# Side-chain recognition between a minibinder and phosphoglycerate mutase

A protein surface that mixes hydrocarbon with charge sets a binder two tasks: to cover the nonpolar groups, and to compensate the polar ones for any water they lose. The site studied here, on 2,3-bisphosphoglycerate-dependent phosphoglycerate mutase, posed both. Aliphatic and aromatic side chains lay among acids, bases and exposed backbone.

Target sequence: MNYLILVRHGQSRWNLENRFAGWVDVPLSEKGIQEAMDCAEELADMQLDVAFTSKLSRAQETLFLILAKQKKTGIFLHESKKRDEWSYHPERFDDSEIPIYSDEHLNERYYGKLQGQNKQEAKTVYGEEQVFIWRRSYDVQPPGGESLKDTYERTIPYFEEKIMPELEAGKNVVIAAHGNSLRSVVKYIENISDEDIPKLELATGKPLYYQFVKGKFIKEE

The starting design was a helical minibinder of 65 residues: MKKEEFYKRVKELTEELLEHYMKRYAVMLKFMDPGDIDYAEKILRLLLQAFFSRVLEIIEEEEER

The predicted pose of the binder on its target:
């Protein structure tokens, strides 16, 4: 039995300002840093073996704050677009190291033209019903952006191809990422319907624990 | 410069920068608890590694254009 741990990054500056961030590289707020440090203390006694995160700094910062409290040494990996005999290979790490993989498939939902806009002001500009549709529908795209379905369709193949093998190898895996990309993972492992997934809320900096037993996930708490 | 040599040099540069900044601010660090210094050093190392990884990605993208 081993664990999958999901962590939504700590509060960002634009979470604090109630703005759509998406793929904009917004840093953690002071509260977000504290949330990540609290998460690090909670996870300090659990041995983490491999870490995955997005290309966005707020998720990476959250992960680094967590891993710096671990006994093993975190190693951030550069992944080449071309694989050859010189490519860095994760199964060659020993028990003293935690390899860290970053990938844009774990990036937040891309909000297109909404990025940077205050969420309350967007309701005034576009209408409250329209903003509700974009935020709470599974398959409706904001202008130039992704639906939740689009995010799911890029996140889950990465999860299956890159993350699941680590769990199947008996490793404790942590993923530090975003509200919508992690909801995709939660939808997948808990079999949440398209109609219900927009209603799920993930708190910043609060780890979700899943036991991995014989290829199946068992939610803790 | 060969890609493998470049990766080695980036790793070496990360350690050189870490050592440099830890020494440069040694006076200030004397007033911190040792555990807090260790935590800060680990975070700084990871941030430097992530920065250089992003630089390498940009270089590879430009070479493929």
């Amino acid at each position: 039995m081993n664990y999958l741990i999901l962590v939504r990054h700590g509060q960002s500056r634009w979470n604090l300002e109630n703005r759509f961030a998406g793929w904009v590289d917004v840093p953690l707020s002071e509260k977000g840093i504290q949330e990540a440090m609290d998460c690090a203390e909670e996870l300090a006694d659990m041995q983490l073996d491999v870490a995955f995160t997005s290309k966005l700094s707020r998720a990476q910062e959250t992960l680094f704050l967590i891993l710096a409290k671990q006994k093993k040494t975190g190693i951030f990996l550069h992944e080449s677009k071309k694989r050859d005999e010189w490519s860095y290979h994760p199964e060659r790490f020993d028990d003293s190291e935690i390899p860290i993989y970053s990938d844009e498939h774990l990036n937040e939902r891309y909000y297109g033209k909404l990025q940077g806009q205050n969420k309350q002001e967007a309701k005034t500009v576009y209408g409250e019903e329209q903003v509700f549709i974009w935020r709470r529908s599974y398959d409706v795209q904001p202008p130039g952006g992704e639906s939740l379905k689009d995010t799911y369709e890029r996140t889950i193949p990465y999860f299956e191809e890159k993350i699941m093998p680590e769990l199947e190898a008996g490793k404790n895996v942590v993923i530090a990422a975003h509200g919508n990309s992690l909801r995709s993972v939660v939808k997948y492992i808990e079999n949440i319907s398209d109609e219900d997934i927009p209603k799920l809320e993930l708190a910043t900096g609060k780890p979700l624990y899943y036991q991995f037993v014989k290829g199946k996930f068992i939610k803790e708490e | 410069m060969k890609k493998e040599e470049f990766y080695k040099r980036v790793k070496e540069l990360t350690e050189e920068l870490l050592e440099h900044y830890m020494k440069r601010y040694a006076v200030m660090l004397k007033f911190m608890d040792p555990g807090d210094i260790d935590y800060a050093e680990k975070i700084l190392r990871l941030l430097l590694q992530a920065f250089f990884s992003r630089v390498l990605e940009i270089i590879e993208e430009e070479e493929e254009r």

Binding was never measured, and all structures and outcomes described here were computed. Each step edited the parent, meaning the best design up to that point.

## 1. E57L

Under E57L, the predicted interface became weaker. In the binder's second helix, E57 had formed a salt bridge with target K55 and rested against target H78. Leucine offered hydrocarbon but no charge, and the variant could not be placed reliably on the target. This spot probably favored a polar group, and the parent was retained.

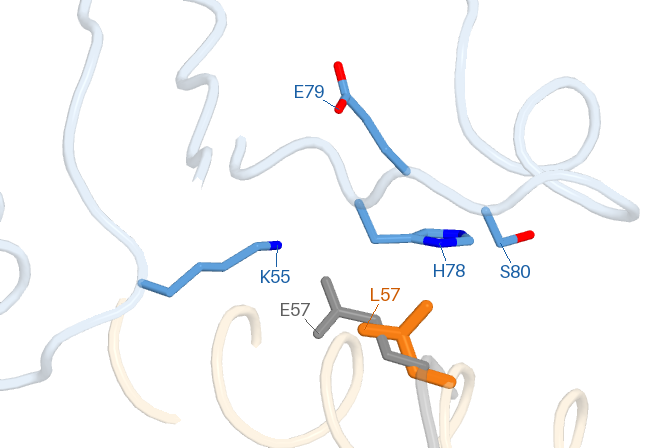
E57L near target K55 and H78, with the old side chain gray, the new one orange and target residues blue. These views use one predicted model apiece and draw its polar contacts as dashes; the text counts only contacts that most of the models share.

## 2. H20F/S53N/E57D

The H20F/S53N/E57D variant's modelled grip on the target was far tighter than before. In the first helix, H20 had lacked a steady partner, whereas F20 lay against target S57. N53 stayed against target F76 and H78 but lost serine's hydrogen bonds to that histidine. The shorter acid D57 kept the salt bridge to target K55 and hydrogen-bonded to target H78.

The binder also shifted. Its R24 now met target P27 and E61 and bonded to the backbone of target L28, while its Y39 left target M37 and its E60 released target H78. Recruiting the first helix may have explained the gain, although no single edit could be credited. This variant became the parent.

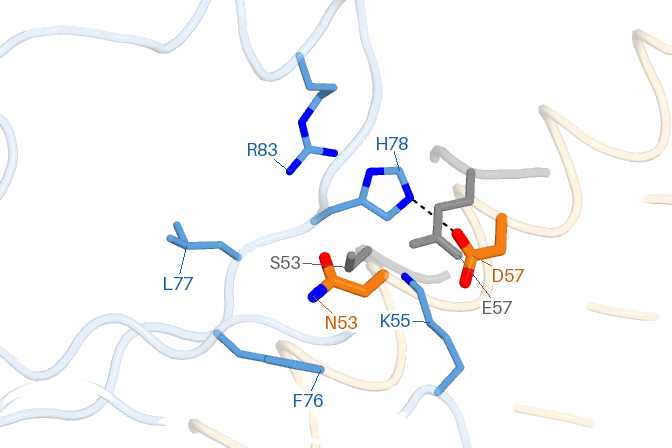
S53N and E57D with target K55, F76 and H78.

## 3. R24E/L56V/D57T

Introduced into the parent, R24E/L56V/D57T greatly loosened predicted binding and left no dependable docking geometry. Binder R24 had paired with target E61, so glutamate would have brought like charges together. Valine shortened the side chain touching target H78, and threonine removed the charge facing target K55. Any of these could have contributed, and none was kept.

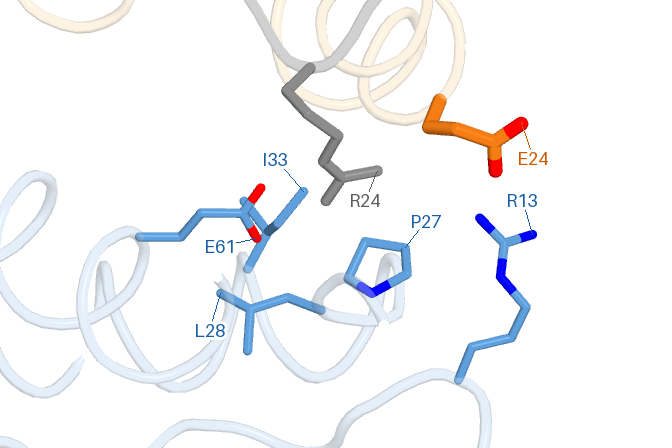
R24E laid onto the parent's pose, near target P27, L28 and E61.

## 4. R54K

Per the model, binding after R54K moved downward relative to the parent. Both arginine and lysine formed a salt bridge with target D25, so the contacts did not explain the decline. Arginine's broad guanidinium group may have offered better hydrogen-bond geometry than lysine's single amine. The binder retained R54.

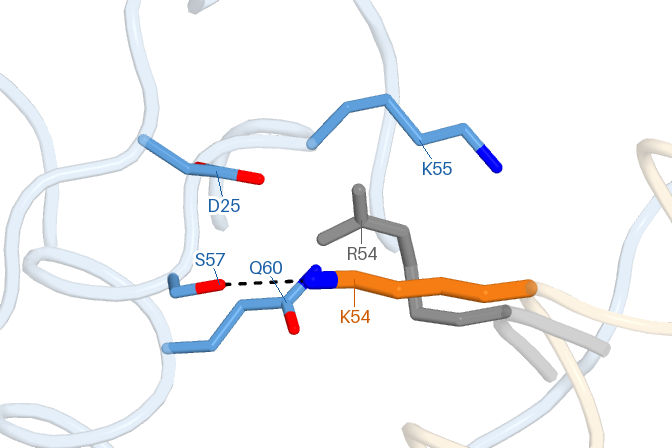
R54K beside target D25 and K55.

## 5. K42L

In the prediction, K42L rendered the binder far less sticky toward the target. K42, in the second helix, had leaned on target A68 and hydrogen-bonded to the backbone of target Q70. Leucine could supply nonpolar surface, but neither the reach nor the amine of lysine. No convincing complex emerged, and the edit was dropped.

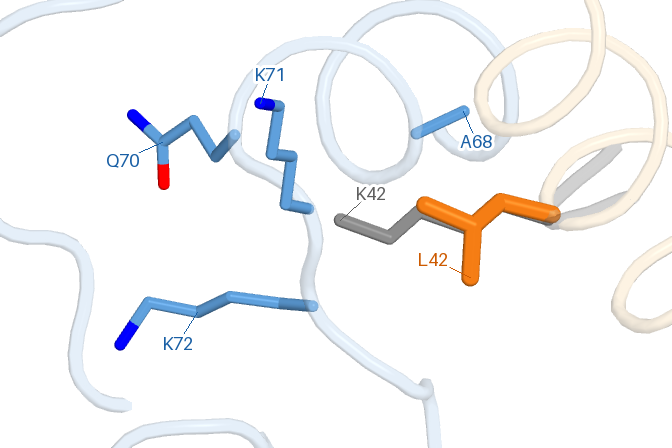
K42L near target A68 and Q70.

## 6. K42F

K42F was computed to be a strongly affinity-reducing change, again without a reliable placement. An aromatic ring thus served no more successfully than leucine beside target A68 and Q70. Together, the two edits suggested that this position suited a flexible chain with a charged tip, and lysine stayed.

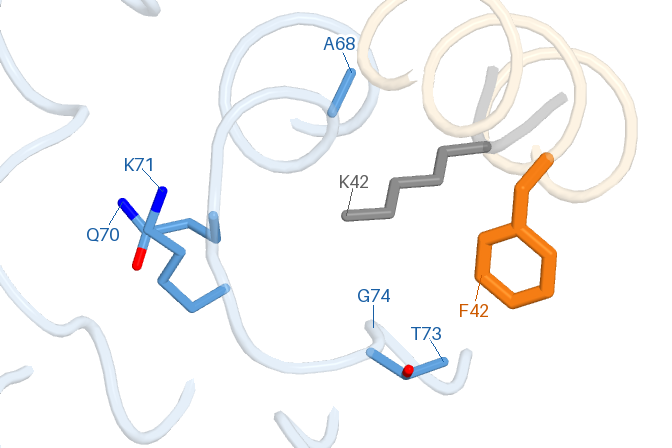
K42F with target A68, Q70 and G74.

## 7. D36L

With D36L, the modelled interface became much weaker, and the binder's position was uncertain. D36, in the loop between the binder's helices, had formed a salt bridge with target K69. Leucine could not answer that positive charge, and it may also have disturbed the loop, since aspartate often stabilizes turns. The parent stood.

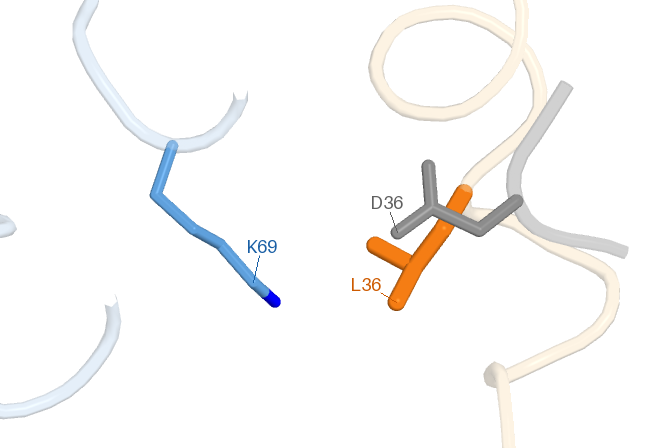
D36L opposite target K69.

## 8. M32D/D36Q/Y39V

The predicted grip of M32D/D36Q/Y39V was far looser than the parent's, with no well-defined complex. In the binder's loop, M32 had touched target M37 and D36 had paired with target K69. Nearby, binder Y39 had covered target A68 and K69 while bonding to the backbone of target L65. The edits put charge beside a methionine, neutralized an ion-pair partner and removed a large ring. Their effects could not be separated, and all were discarded.

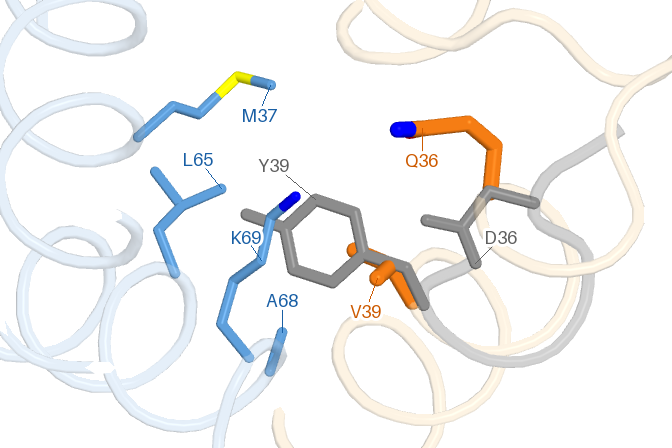
Y39V and D36Q with target M37, L65, A68 and K69.

## 9. A50V

Built into the parent, A50V sharply loosened computed binding. A50, in the second helix, had nestled against the rings of target F64 and F76. Valine was just as compatible in polarity, yet no trustworthy fit was found. Its branched side chain probably crowded the rings, and its lower helix propensity may have added to the cost. Alanine remained.

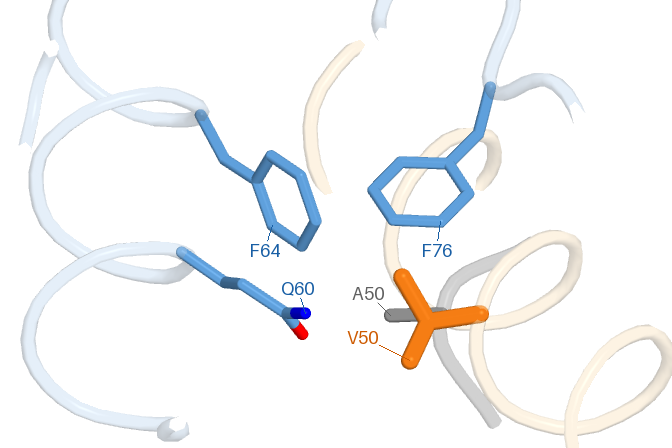
A50V facing target F64 and F76.

## 10. R24N/L56F/E60R

According to the model, binding after R24N/L56F/E60R fell steeply, leaving the docking unresolved. Asparagine lacked the length and charge with which binder R24 had reached target L28 and E61. Phenylalanine added bulk beside target H78, and arginine replaced the glutamate that had hydrogen-bonded to target S80. The loss could not be assigned to one edit, and the parent was unchanged.

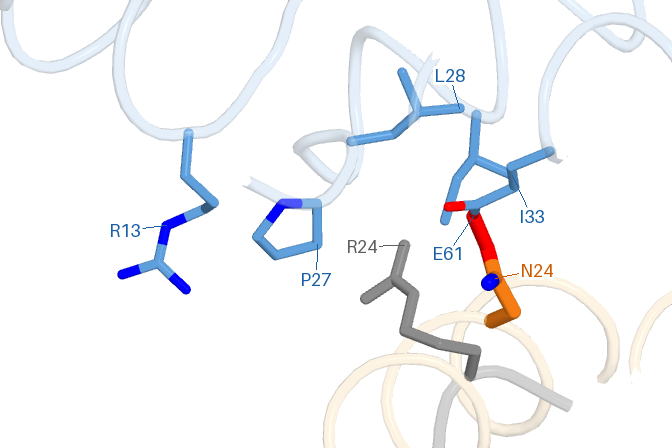
R24N near target P27, L28 and E61.

## 11. F31V

F31V made the binder stickier toward the target in the prediction. F31, late in the first helix, had touched target E30, I33 and M37. Valine kept these neighbors and added target Q34. Binder K30 gained a salt bridge with target E30, and binder Y39 returned to target M37.

In exchange, binder I43 and N53 lost their packing against target A68 and F76, respectively, and binder D57 lost its salt bridge to target K55. The smaller side chain may have let the first helix settle closer, outweighing those losses. This variant became the parent.

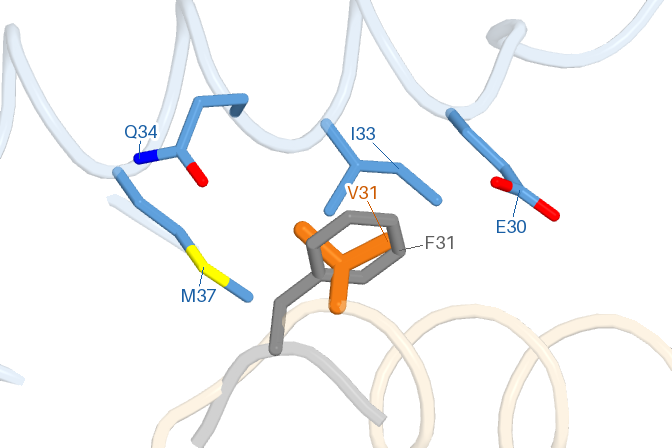
F31V against target E30, I33, Q34 and M37.

## 12. K42W/Q49T/L56N

For the modelled complex, K42W/Q49T/L56N was a severely affinity-reducing change that gave no credible arrangement. Tryptophan placed hydrophobic bulk beside target A68, echoing steps 5 and 6. Binder Q49 had both touched target F76 and bonded to its backbone, a span perhaps too long for threonine. Asparagine replaced the leucine lying on target H78 with a polar amide. The individual costs remained unknown, and the set was rejected.

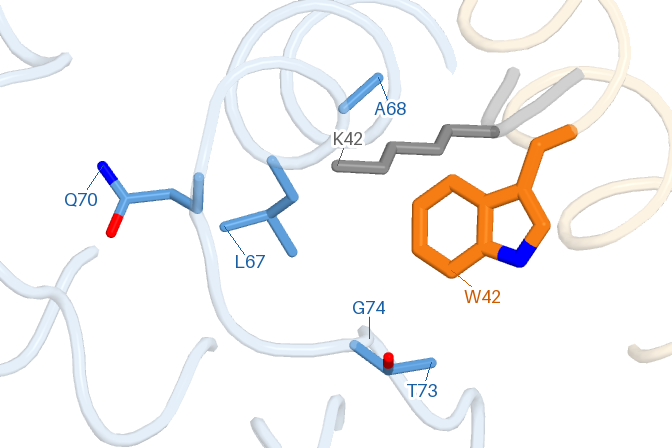
K42W superimposed on the parent's pose, near target A68, Q70 and G74.

## 13. F20L/R24I/L46R

Under F20L/R24I/L46R, the computed interface became far weaker and lost any clear orientation. The binder gave up the ring that had covered target P27 and S57, along with the arginine that had engaged target L28 and E61. Its L46 had rested on target F64 and G74, where arginine would probably have buried an unpaired charge. Each was a plausible liability, and none was carried forward.

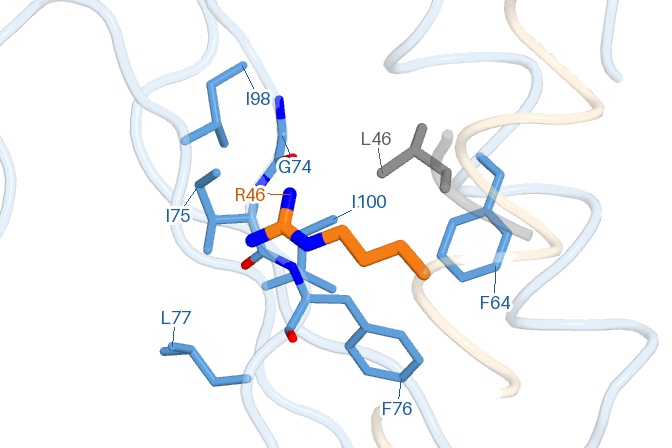
L46R laid onto the parent's pose, beside target F64, G74 and F76.

## 14. D36S/Q49L/R54V

The expected grip of D36S/Q49L/R54V was much looser than before, and its placement was unreliable. Every edit replaced a polar link: binder D36 to target K69, binder Q49 to the backbone of target F76, and binder R54 to target D25 and the backbone of target K55. The combined loss probably exceeded anything the added hydrocarbon could repay. The parent was kept.

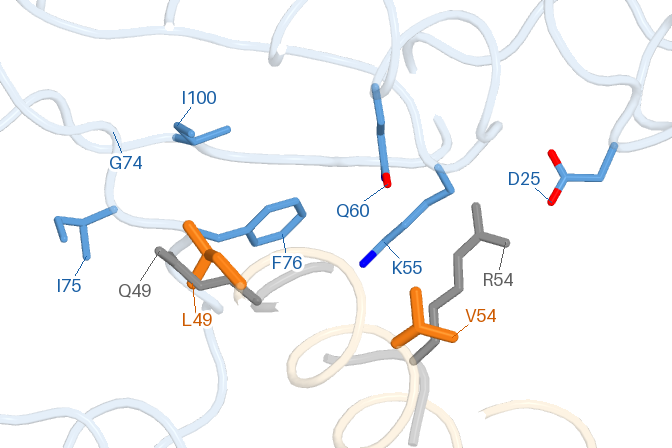
Q49L and R54V with target D25, K55 and F76.

## 15. R24F/D36P/L46I

Placed in the parent, R24F/D36P/L46I greatly loosened predicted binding. The complex rearranged, with binder F24 lying on target I33, M37 and L65 in place of arginine's partners. P36 had no lasting contact, and I46 kept target F64 but lost target G74. Binder F20 moved from target P27 and S57 to I33 and E61, while binder E16 approached the like charge of target D25. The new nonpolar contacts apparently did not make up for the lost salt bridges, and the edits were dropped.

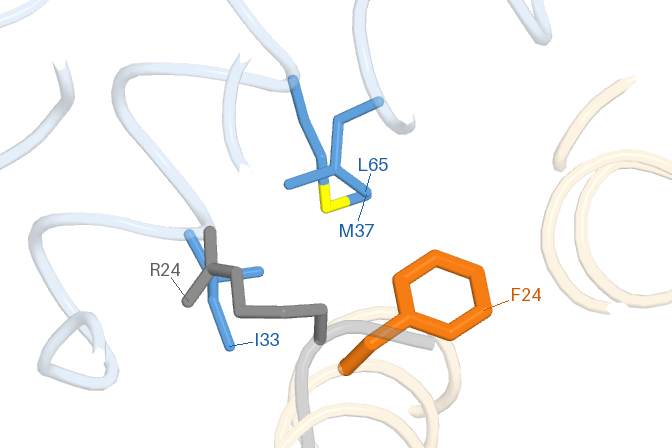
R24F with target I33, M37 and L65, the parent laid onto the new pose.

## 16. R24E/L47D/Q49R

Per the model, binding after R24E/L47D/Q49R moved far downward, with no secure docking position. Glutamate again threatened repulsion from target E61. Aspartate put a charge where binder L47 had covered target F64, and arginine replaced the amide bonded to the backbone of target F76. These likely penalties could not be disentangled, and the parent stood.

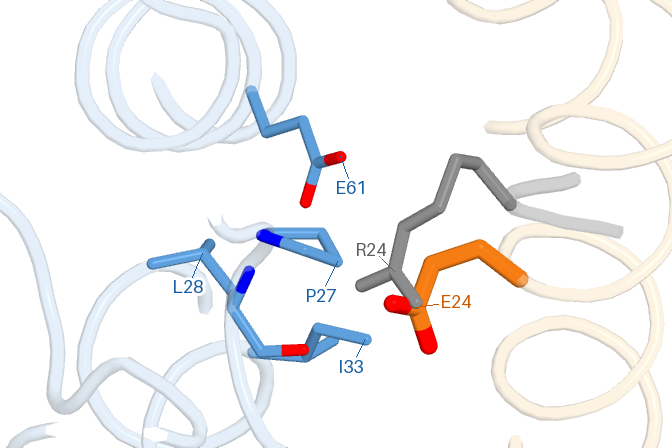
R24E superimposed on the parent's pose, with target P27, L28 and E61.

## What the target favored

The best design came from step 11. It carried H20F/F31V/S53N/E57D and was predicted to bind far better than the start, with a confidently modelled interface.

Final sequence: MKKEEFYKRVKELTEELLEFYMKRYAVMLKVMDPGDIDYAEKILRLLLQAFFNRVLDIIEEEEER

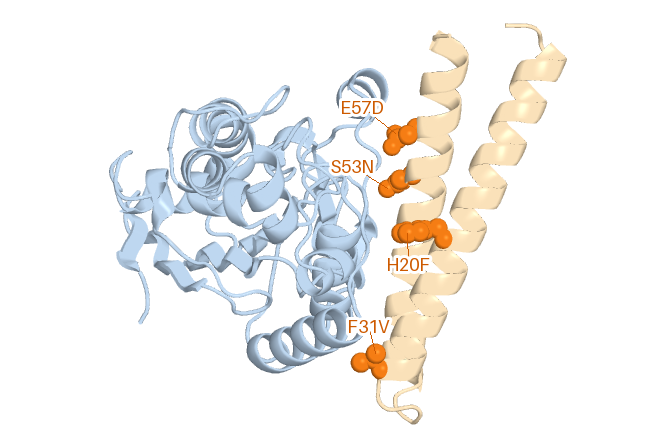
The final complex, with the target pale blue, the binder pale orange and side chains that differ from the start as orange spheres.

The predictions favored a close-fitting nonpolar center, in which binder Y39, I43, L46, L47 and A50 covered the region around target F64, L65 and F76. Position 50 appeared to need a very small side chain. The binder's first helix extended this surface, with F20 on target P27 and S57, and with valine preferred to phenylalanine at position 31.

Around that center, the predictions favored matched polar groups: binder R24 with target E61, binder D36 with target K69, and arginine rather than lysine at binder position 54 with target D25. The binder's Q49 and N53 hydrogen-bonded to the backbone of target F76, while its L56 and D57 met target H78.

The clearest things to avoid were hydrophobic replacements at binder positions 36, 42 and 57, and added bulk at 50. Every variant that replaced binder R24 or put charge at 46 or 47 also had much weaker predicted binding, although those edits were only examined in combination with others.